Target, an anti-sigma-factor antagonist (STAS) domain protein: MIEITTHQNYYIAKIKFAEANMEQSDLFKQEIINELDSGHTHILISFENVNYIDSSFLGALVTSLKHAMAMGGDIAVYGLNENISQLFELIRMNKVFKVFKDLPGSYQAGWIA

Starting antibody Fv, with each chain numbered sequentially: VH: QVQLQESGPGLVKPSETLSLTCTVSGFPVGYRHNHWVRQAPGKGLEWLGVIKIFGQIIYNTPFTSRLTISVDTSKNQFSLKLSSVTAADTAVYYCARYGSGAGLHWGQGTLVTVSS VL: EIVLTQSPDFQSVTPKEKVTITCRASQSVGNVLHWYQQKPDQSPKLLIKHVSQSLSGIPSRFSGSGSGTDFTLTINSLEAEDAATYYCQQNNNGTMTFGQGTKLEIK

The predicted pose of the binder on its target:
């Protein structure tokens, strides 16, 4: 389940399932693409509930980012646990996505249109 | 090509339940968020609610007690039920979804008249 | 709830004149503000997306501007076919709202 909320002008997609795997990856991608296509060019994704991620879900996340960038937007992530954060660094995913430790407390210049 | 088509009774009696179905062709209904919008004769557009692909439903606040939106993936349809209708619920009802590029795709609309 | 208030509600205009329609939001909507045209017995048609972005197939006389809470749709040289009702629409907070509409008629 993906929960959509807003906080301080951030449009936030909260992942509510603990395992971000192949079973979840297609519907997650479609959810994010639906939000982008509705006009939300900048989406912040919460991984706070996520304990595990596999390559299928990482691929869905990257495809979602490409869709956002094609419309002049971006996708950022926050709330990675230690294991997922180390995985992101190992495979250079932190060079692909903006990664925040926690929900940003203030507006990032140019990130919200 | 993606198409949205509203169907249901054109006349509903006061106090009864208005029931409409949107049939989707060209893509799976469960892969898009599905919206209902209505327009009373001579009036503006009024958003009723959305059912999202993970099943989150958001109703416009005035309708939370009377409105039910649902999806049937086996028939590629989503539906609206509005209970306890009055003449104020007479309107053209549209189903809608966003396409690529942030624009709404609309059905052609169906007029529902609430009258004895 | 975000309320969109359009002005004017109605305007009778002469062809070739410039028309300005405003939309004020009760809270900031960022850039998630769109303009639709609706002619009688038709579904609404997207004119301008994300405040000011033009669309293929829409005449260049339509333009949009604004930011935050105050937005404007401009028709720079009105044509007879532009007689319609115009709506602003927002989706910034995960819900959708429309302005009450602005009806344009040709003198």

None of these binders has been made or tested; structures and binding outcomes alike are predictions.

## Trial 1

What does heavy H33K/K52W, in CDR-H1 and CDR-H2, do to the starting design?

Prediction: It ranks lower, so the start remains the baseline. Heavy His33 hydrogen-bonds to target Glu31 and packs against Asn34, while heavy Lys52 forms a salt bridge with target Glu35. The variant cannot be placed reliably, possibly because both glutamates lose their partners.

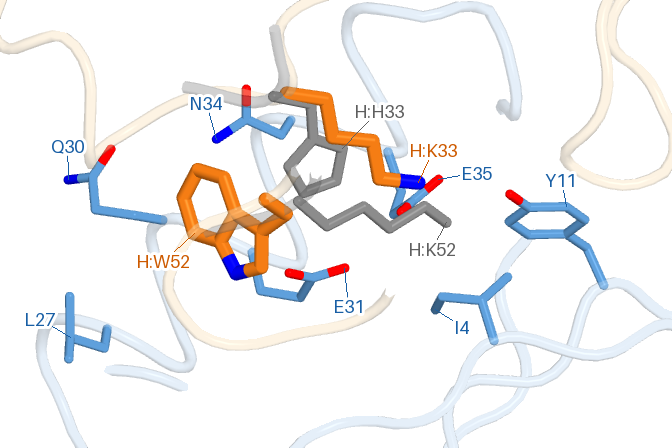
Heavy H33K/K52W overlaid on the baseline pose near target Glu31 and Glu35, with old side chains gray, new ones orange and target residues blue. These views use one predicted model apiece and draw its polar contacts as dashes; a bond that most other predictions lack is treated as absent in the text.

## Trial 2

How does heavy Y98D with light H50Q/N92T fare?

Prediction: It underperforms in silico. In the baseline, heavy Tyr98 rests against target Asp37 and Ser38, light His50 hydrogen-bonds to the target Gly39 backbone, and light Asn92 is peripheral. No dependable pose emerges, though an aspartate might repel target Asp37.

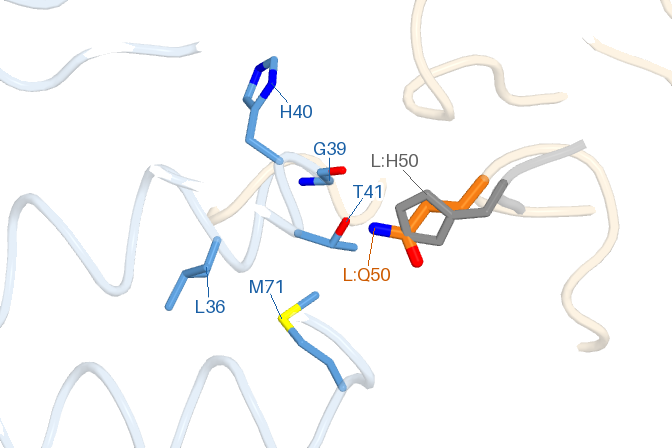
Light H50Q overlaid on the baseline pose near target Gly39, His40 and Thr41.

## Trial 3

What follows from heavy K52N/Y98L, in CDR-H2 and CDR-H3?

Prediction: Predicted affinity is lower. The edits remove the charge facing target Glu35 and the ring against target Asp37 and Ser38. The new pose is uncertain, and neither loss can be singled out.

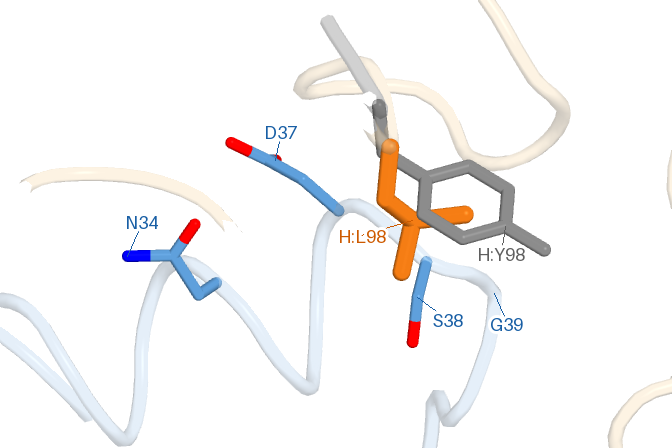
Heavy Y98L overlaid on the baseline pose near target Asp37 and Ser38.

## Trial 4

Where does heavy R32N with light N91T/G94Y rank?

Prediction: It ranks lower. Heavy Arg32 ordinarily pairs with target Asp37, light Asn91 hydrogen-bonds to target Ser38, and light Gly94 grazes target Tyr11. Lost polar contacts or added bulk in CDR-L3 could matter, but the modelled complex is too uncertain to tell.

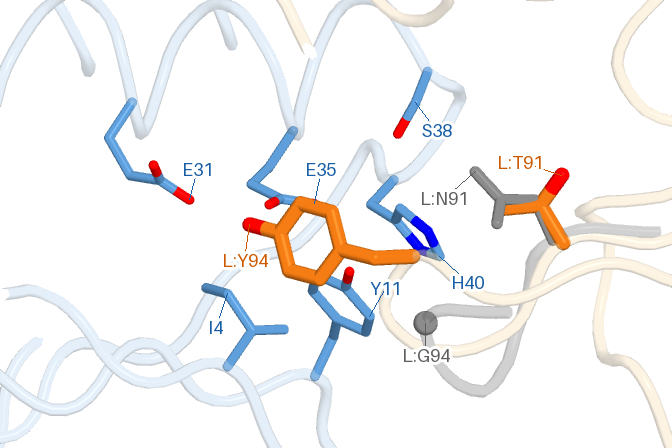
Light N91T/G94Y overlaid on the baseline pose near target Tyr11, Ser38 and His40.

## Trial 5

What happens with heavy H33W and light V32Y, in CDR-H1 and CDR-L1?

Prediction: The pair outperforms the start in silico and becomes the baseline. Heavy Trp33 keeps the backbone hydrogen bond to target Asn34 and lies across Glu31, Asn34 and Glu35. Where valine met only target His40, light Tyr32 also covers target Asn9, Tyr11 and Gly39, hydrogen-bonding to the Asn9 backbone.

Light Asn91 gains a backbone hydrogen bond to target Tyr11. The broader aromatic packing plausibly outweighs the accompanying loss of the heavy Lys52 salt bridge.

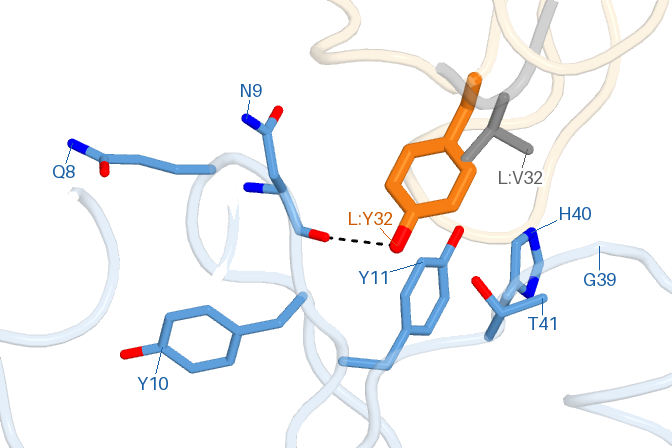
Light V32Y beside target Asn9, Tyr11, Gly39 and His40.

## Trial 6

How does heavy W33H/F54Y with light N92H compare?

Prediction: Its predicted affinity is lower. Heavy His33 hydrogen-bonds to target Glu35 but packs only against Asn34. Heavy Tyr54 adds hydrogen bonds to the backbone of target Leu27 and Phe28, light His92 stays marginal, and light Tyr32 loses target Tyr11. The new bonds may not repay the loss of tryptophan's broad face.

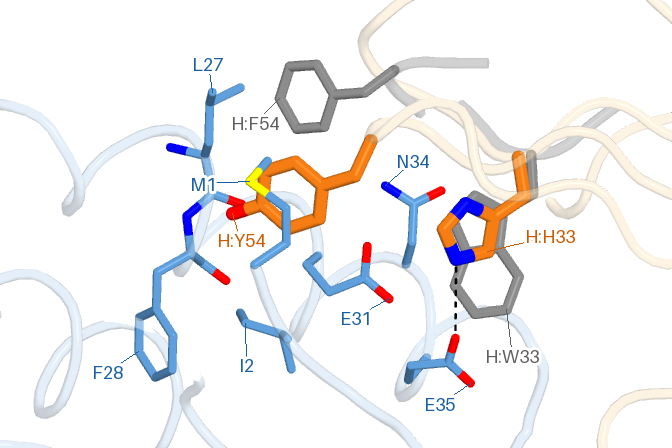
Heavy W33H/F54Y among target Leu27, Phe28, Asn34 and Glu35.

## Trial 7

What is the effect of heavy Y98H with light N91T, in CDR-H3 and CDR-L3?

Prediction: The rank is about unchanged, and the baseline stays. Both new side chains make only faint contact, and the pose shifts. Backbone hydrogen bonds to target Asn34 and the salt bridge to target Asp37 disappear. In apparent compensation, heavy Lys52 regains target Glu35, while heavy Trp33 and Phe54 reach target Ser38 and Phe28, respectively.

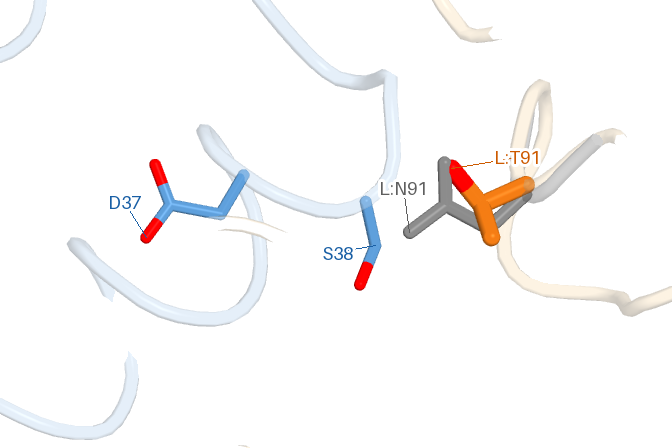
Light N91T near target Asp37 and Ser38, with the old binder overlaid on the new pose.

## Trial 8

What comes of heavy W33H with light G30K?

Prediction: It ranks far lower. The tryptophan spanning target Glu31, Asn34 and Glu35 is gone, lysine replaces a glycine near target Asn9, and no reliable pose results. Both trials restoring histidine rank lower, which suggests tryptophan matters, although neither isolates it.

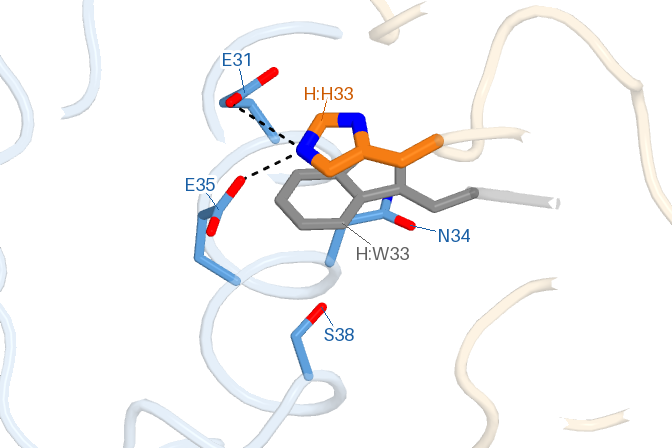
Heavy W33H beside target Glu31, Asn34 and Glu35.

## Trial 9

How do two lysines, heavy I53K/A102K, affect the design?

Prediction: Predicted affinity is much lower. Heavy Ile53 packs against target Gln30 and Glu31, while heavy Ala102 skims the area around target Asp37. The variant has no trustworthy placement; perhaps long, charged side chains fit poorly despite the nearby acids.

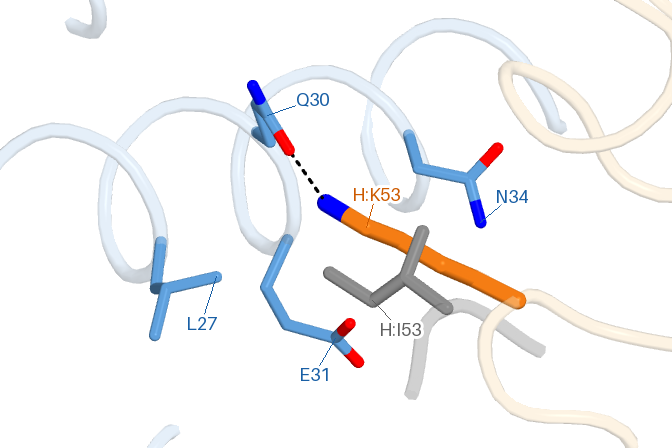
Heavy I53K near target Leu27, Gln30 and Glu31.

## Trial 10

Where does heavy F54N/S100T, in CDR-H2 and CDR-H3, land?

Prediction: It ranks about level with the baseline and is not carried forward. Heavy position 54 trades packing against target Leu27 for packing and a backbone hydrogen bond with Glu31, seemingly an even exchange. Heavy Thr100, like the serine, only brushes the target.

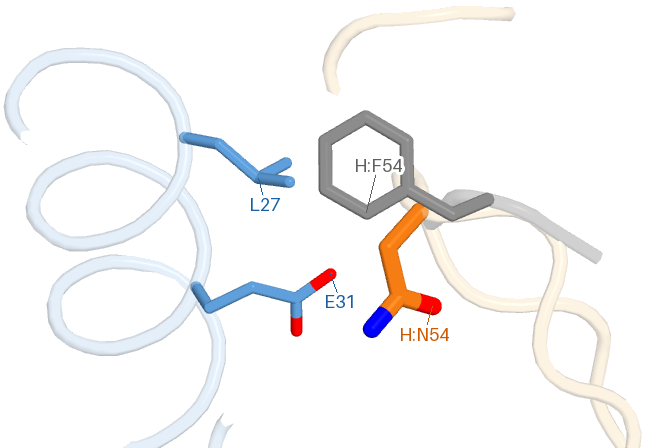
Heavy F54N beside target Leu27 and Glu31.

## Trial 11

What does heavy Q56W with light Y32N do?

Prediction: It underperforms by a wide margin in silico. Heavy Gln56 has no persistent contact to lose, whereas light Tyr32 covers target Asn9, Tyr11, Gly39 and His40. Removing that ring is a likely cost, but with the pose unresolved, the added tryptophan may also contribute.

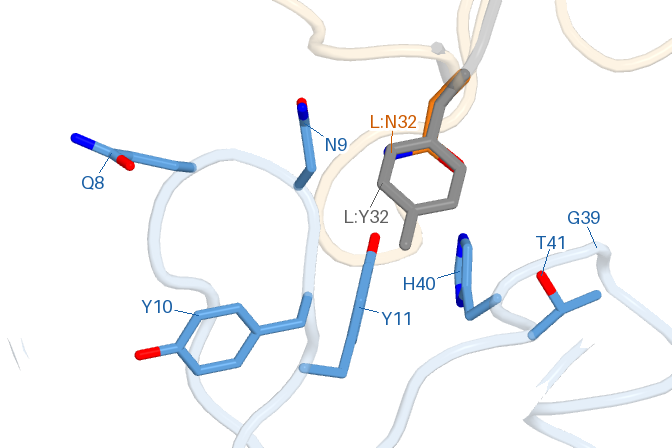
Light Y32N overlaid on the baseline pose near target Asn9, Tyr11, Gly39 and His40.

## Trial 12

How does heavy Y31R with light N93G, in CDR-H1 and CDR-L3, perform?

Prediction: Predicted affinity is higher, and both edits join the baseline. Heavy Arg31 preserves tyrosine's packing against target Gln30 and its backbone hydrogen bond to Asn34. Light Gly93 makes a backbone hydrogen bond to target Tyr11, which asparagine only grazed. Glycine's flexibility may permit that bond, and arginine may suit the acidic target helix.

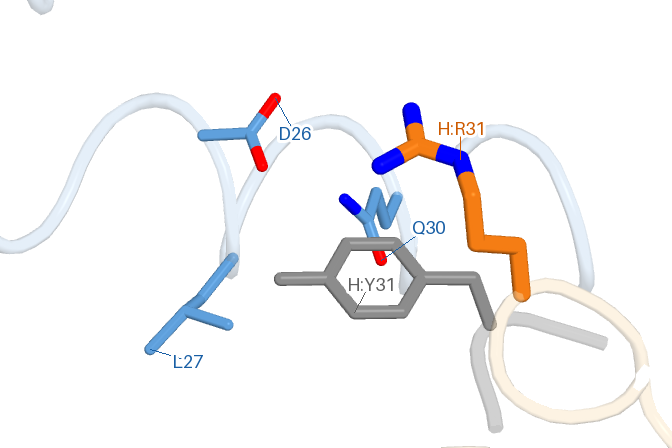
Heavy Y31R near target Asp26, Leu27 and Gln30.

## Trial 13

What results from heavy G30N with light N92Y?

Prediction: The variant ranks lower. Both positions remain marginal, with heavy Asn30 near target Leu27 and light Tyr92 near target Ser38 and Gly39. As the pose shifts, heavy Arg31 leaves target Gln30 and Asn34 for Leu27, and heavy Arg32 swaps its salt bridge for a hydrogen bond to target Gln30. Heavy Trp33 gains a hydrogen bond to target Glu31. These mixed changes do not clearly explain the drop.

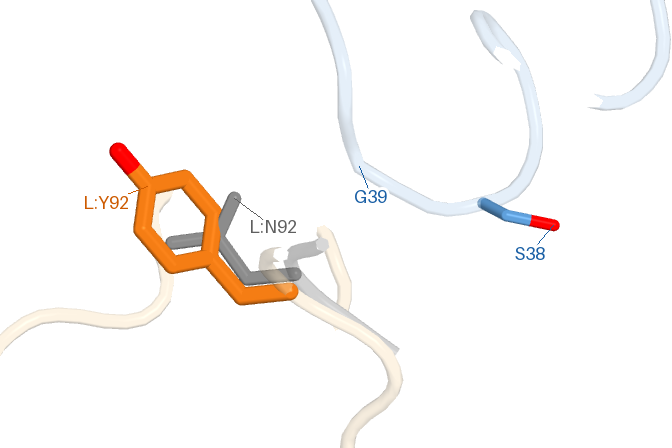
Light N92Y near target Ser38 and Gly39, with the old binder overlaid on the new pose.

## Trial 14

What if light N92Y comes with heavy Y98Q/A102G, in CDR-H3?

Prediction: This combination ranks higher and becomes the baseline. Light Tyr92 now packs against target Gly39, heavy Gln98 gives up tyrosine's packing against target Asp37 and Ser38, and heavy Gly102 stays peripheral. The pose shifts with the same losses as in trial 13 and similar gains, but here heavy Lys52 recovers its salt bridge to target Glu35. Smaller CDR-H3 residues may let this arrangement settle.

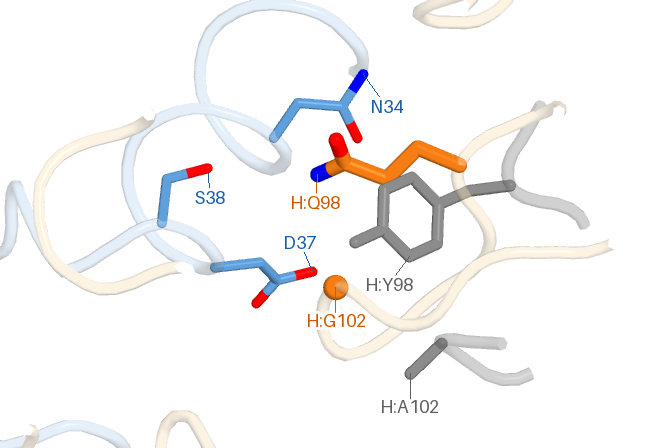
Heavy Y98Q/A102G near target Asn34, Asp37 and Ser38, with the old binder overlaid on the new pose.

## Trial 15

How does light Y32R/N91H, in CDR-L1 and CDR-L3, compare?

Prediction: It underperforms in silico. Light Arg32 retains tyrosine's hydrogen bond to the target Leu36 backbone but loses packing against Asp37 and Ser38. Light His91 exchanges a bond to the target Asp37 backbone for contacts with Ser38 and Gly39, while light Gly93 loses its bond to target His40. Arginine may cover this surface less well than a ring.

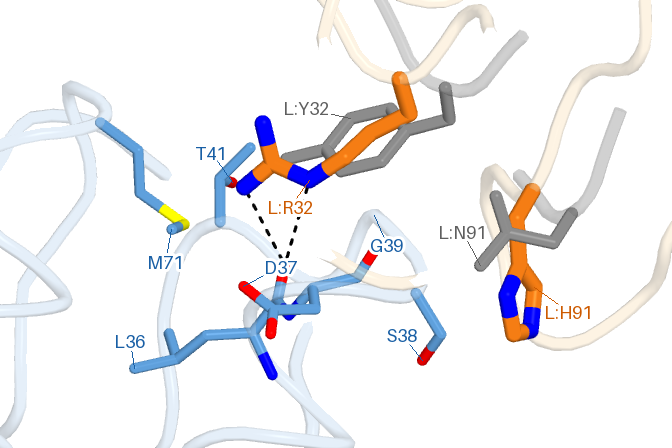
Light Y32R/N91H among target Leu36, Asp37, Ser38, Gly39 and Met71.

## The resulting design

The best design comes from trial 14 and ranks far higher than the start. It carries heavy Y31R/H33W/Y98Q/A102G and light V32Y/N92Y/N93G.

Its sequence: VH: QVQLQESGPGLVKPSETLSLTCTVSGFPVGRRWNHWVRQAPGKGLEWLGVIKIFGQIIYNTPFTSRLTISVDTSKNQFSLKLSSVTAADTAVYYCARQGSGGGLHWGQGTLVTVSS VL: EIVLTQSPDFQSVTPKEKVTITCRASQSVGNYLHWYQQKPDQSPKLLIKHVSQSLSGIPSRFSGSGSGTDFTLTINSLEAEDAATYYCQQNYGGTMTFGQGTKLEIK

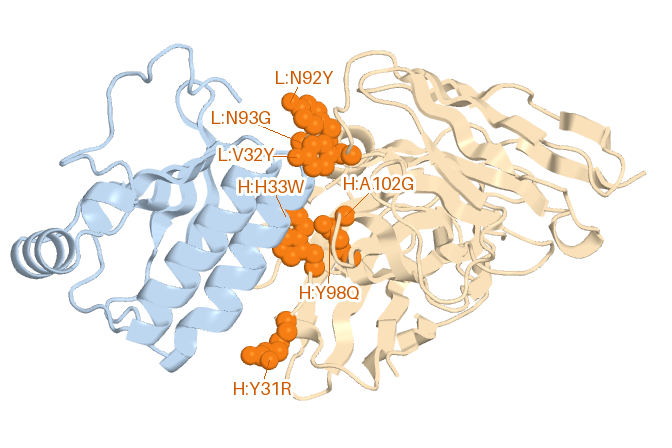
The final complex, with the target pale blue, the binder pale orange and side chains that differ from the start as orange spheres.

Along the target's acidic helix, the predictions favor broad packing flanked by positive charge. In the confidently modelled final complex, heavy Trp33 hydrogen-bonds to target Glu31 and covers Asn34 and Glu35. Heavy Arg31 and Lys52 form salt bridges with target Asp26 and Glu35, respectively. Heavy Ile53 and Phe54 supply hydrophobic contact around target Leu27, although position 54 appears to tolerate asparagine.

Where the helix ends, the predictions favor light Tyr32 over target Leu36 to Gly39 and Met71, with light Tyr92 against target Gly39. Light Asn91 and a flexible Gly93 add hydrogen bonds involving the backbone, alongside the less bulky heavy Gln98 and Gly102.

They argue against replacing the large aromatics at heavy 33 and light 32, removing the charge at heavy 52, or placing lysines at heavy 53 and 102 together. Every trial combines edits, so each single-position preference remains an inference.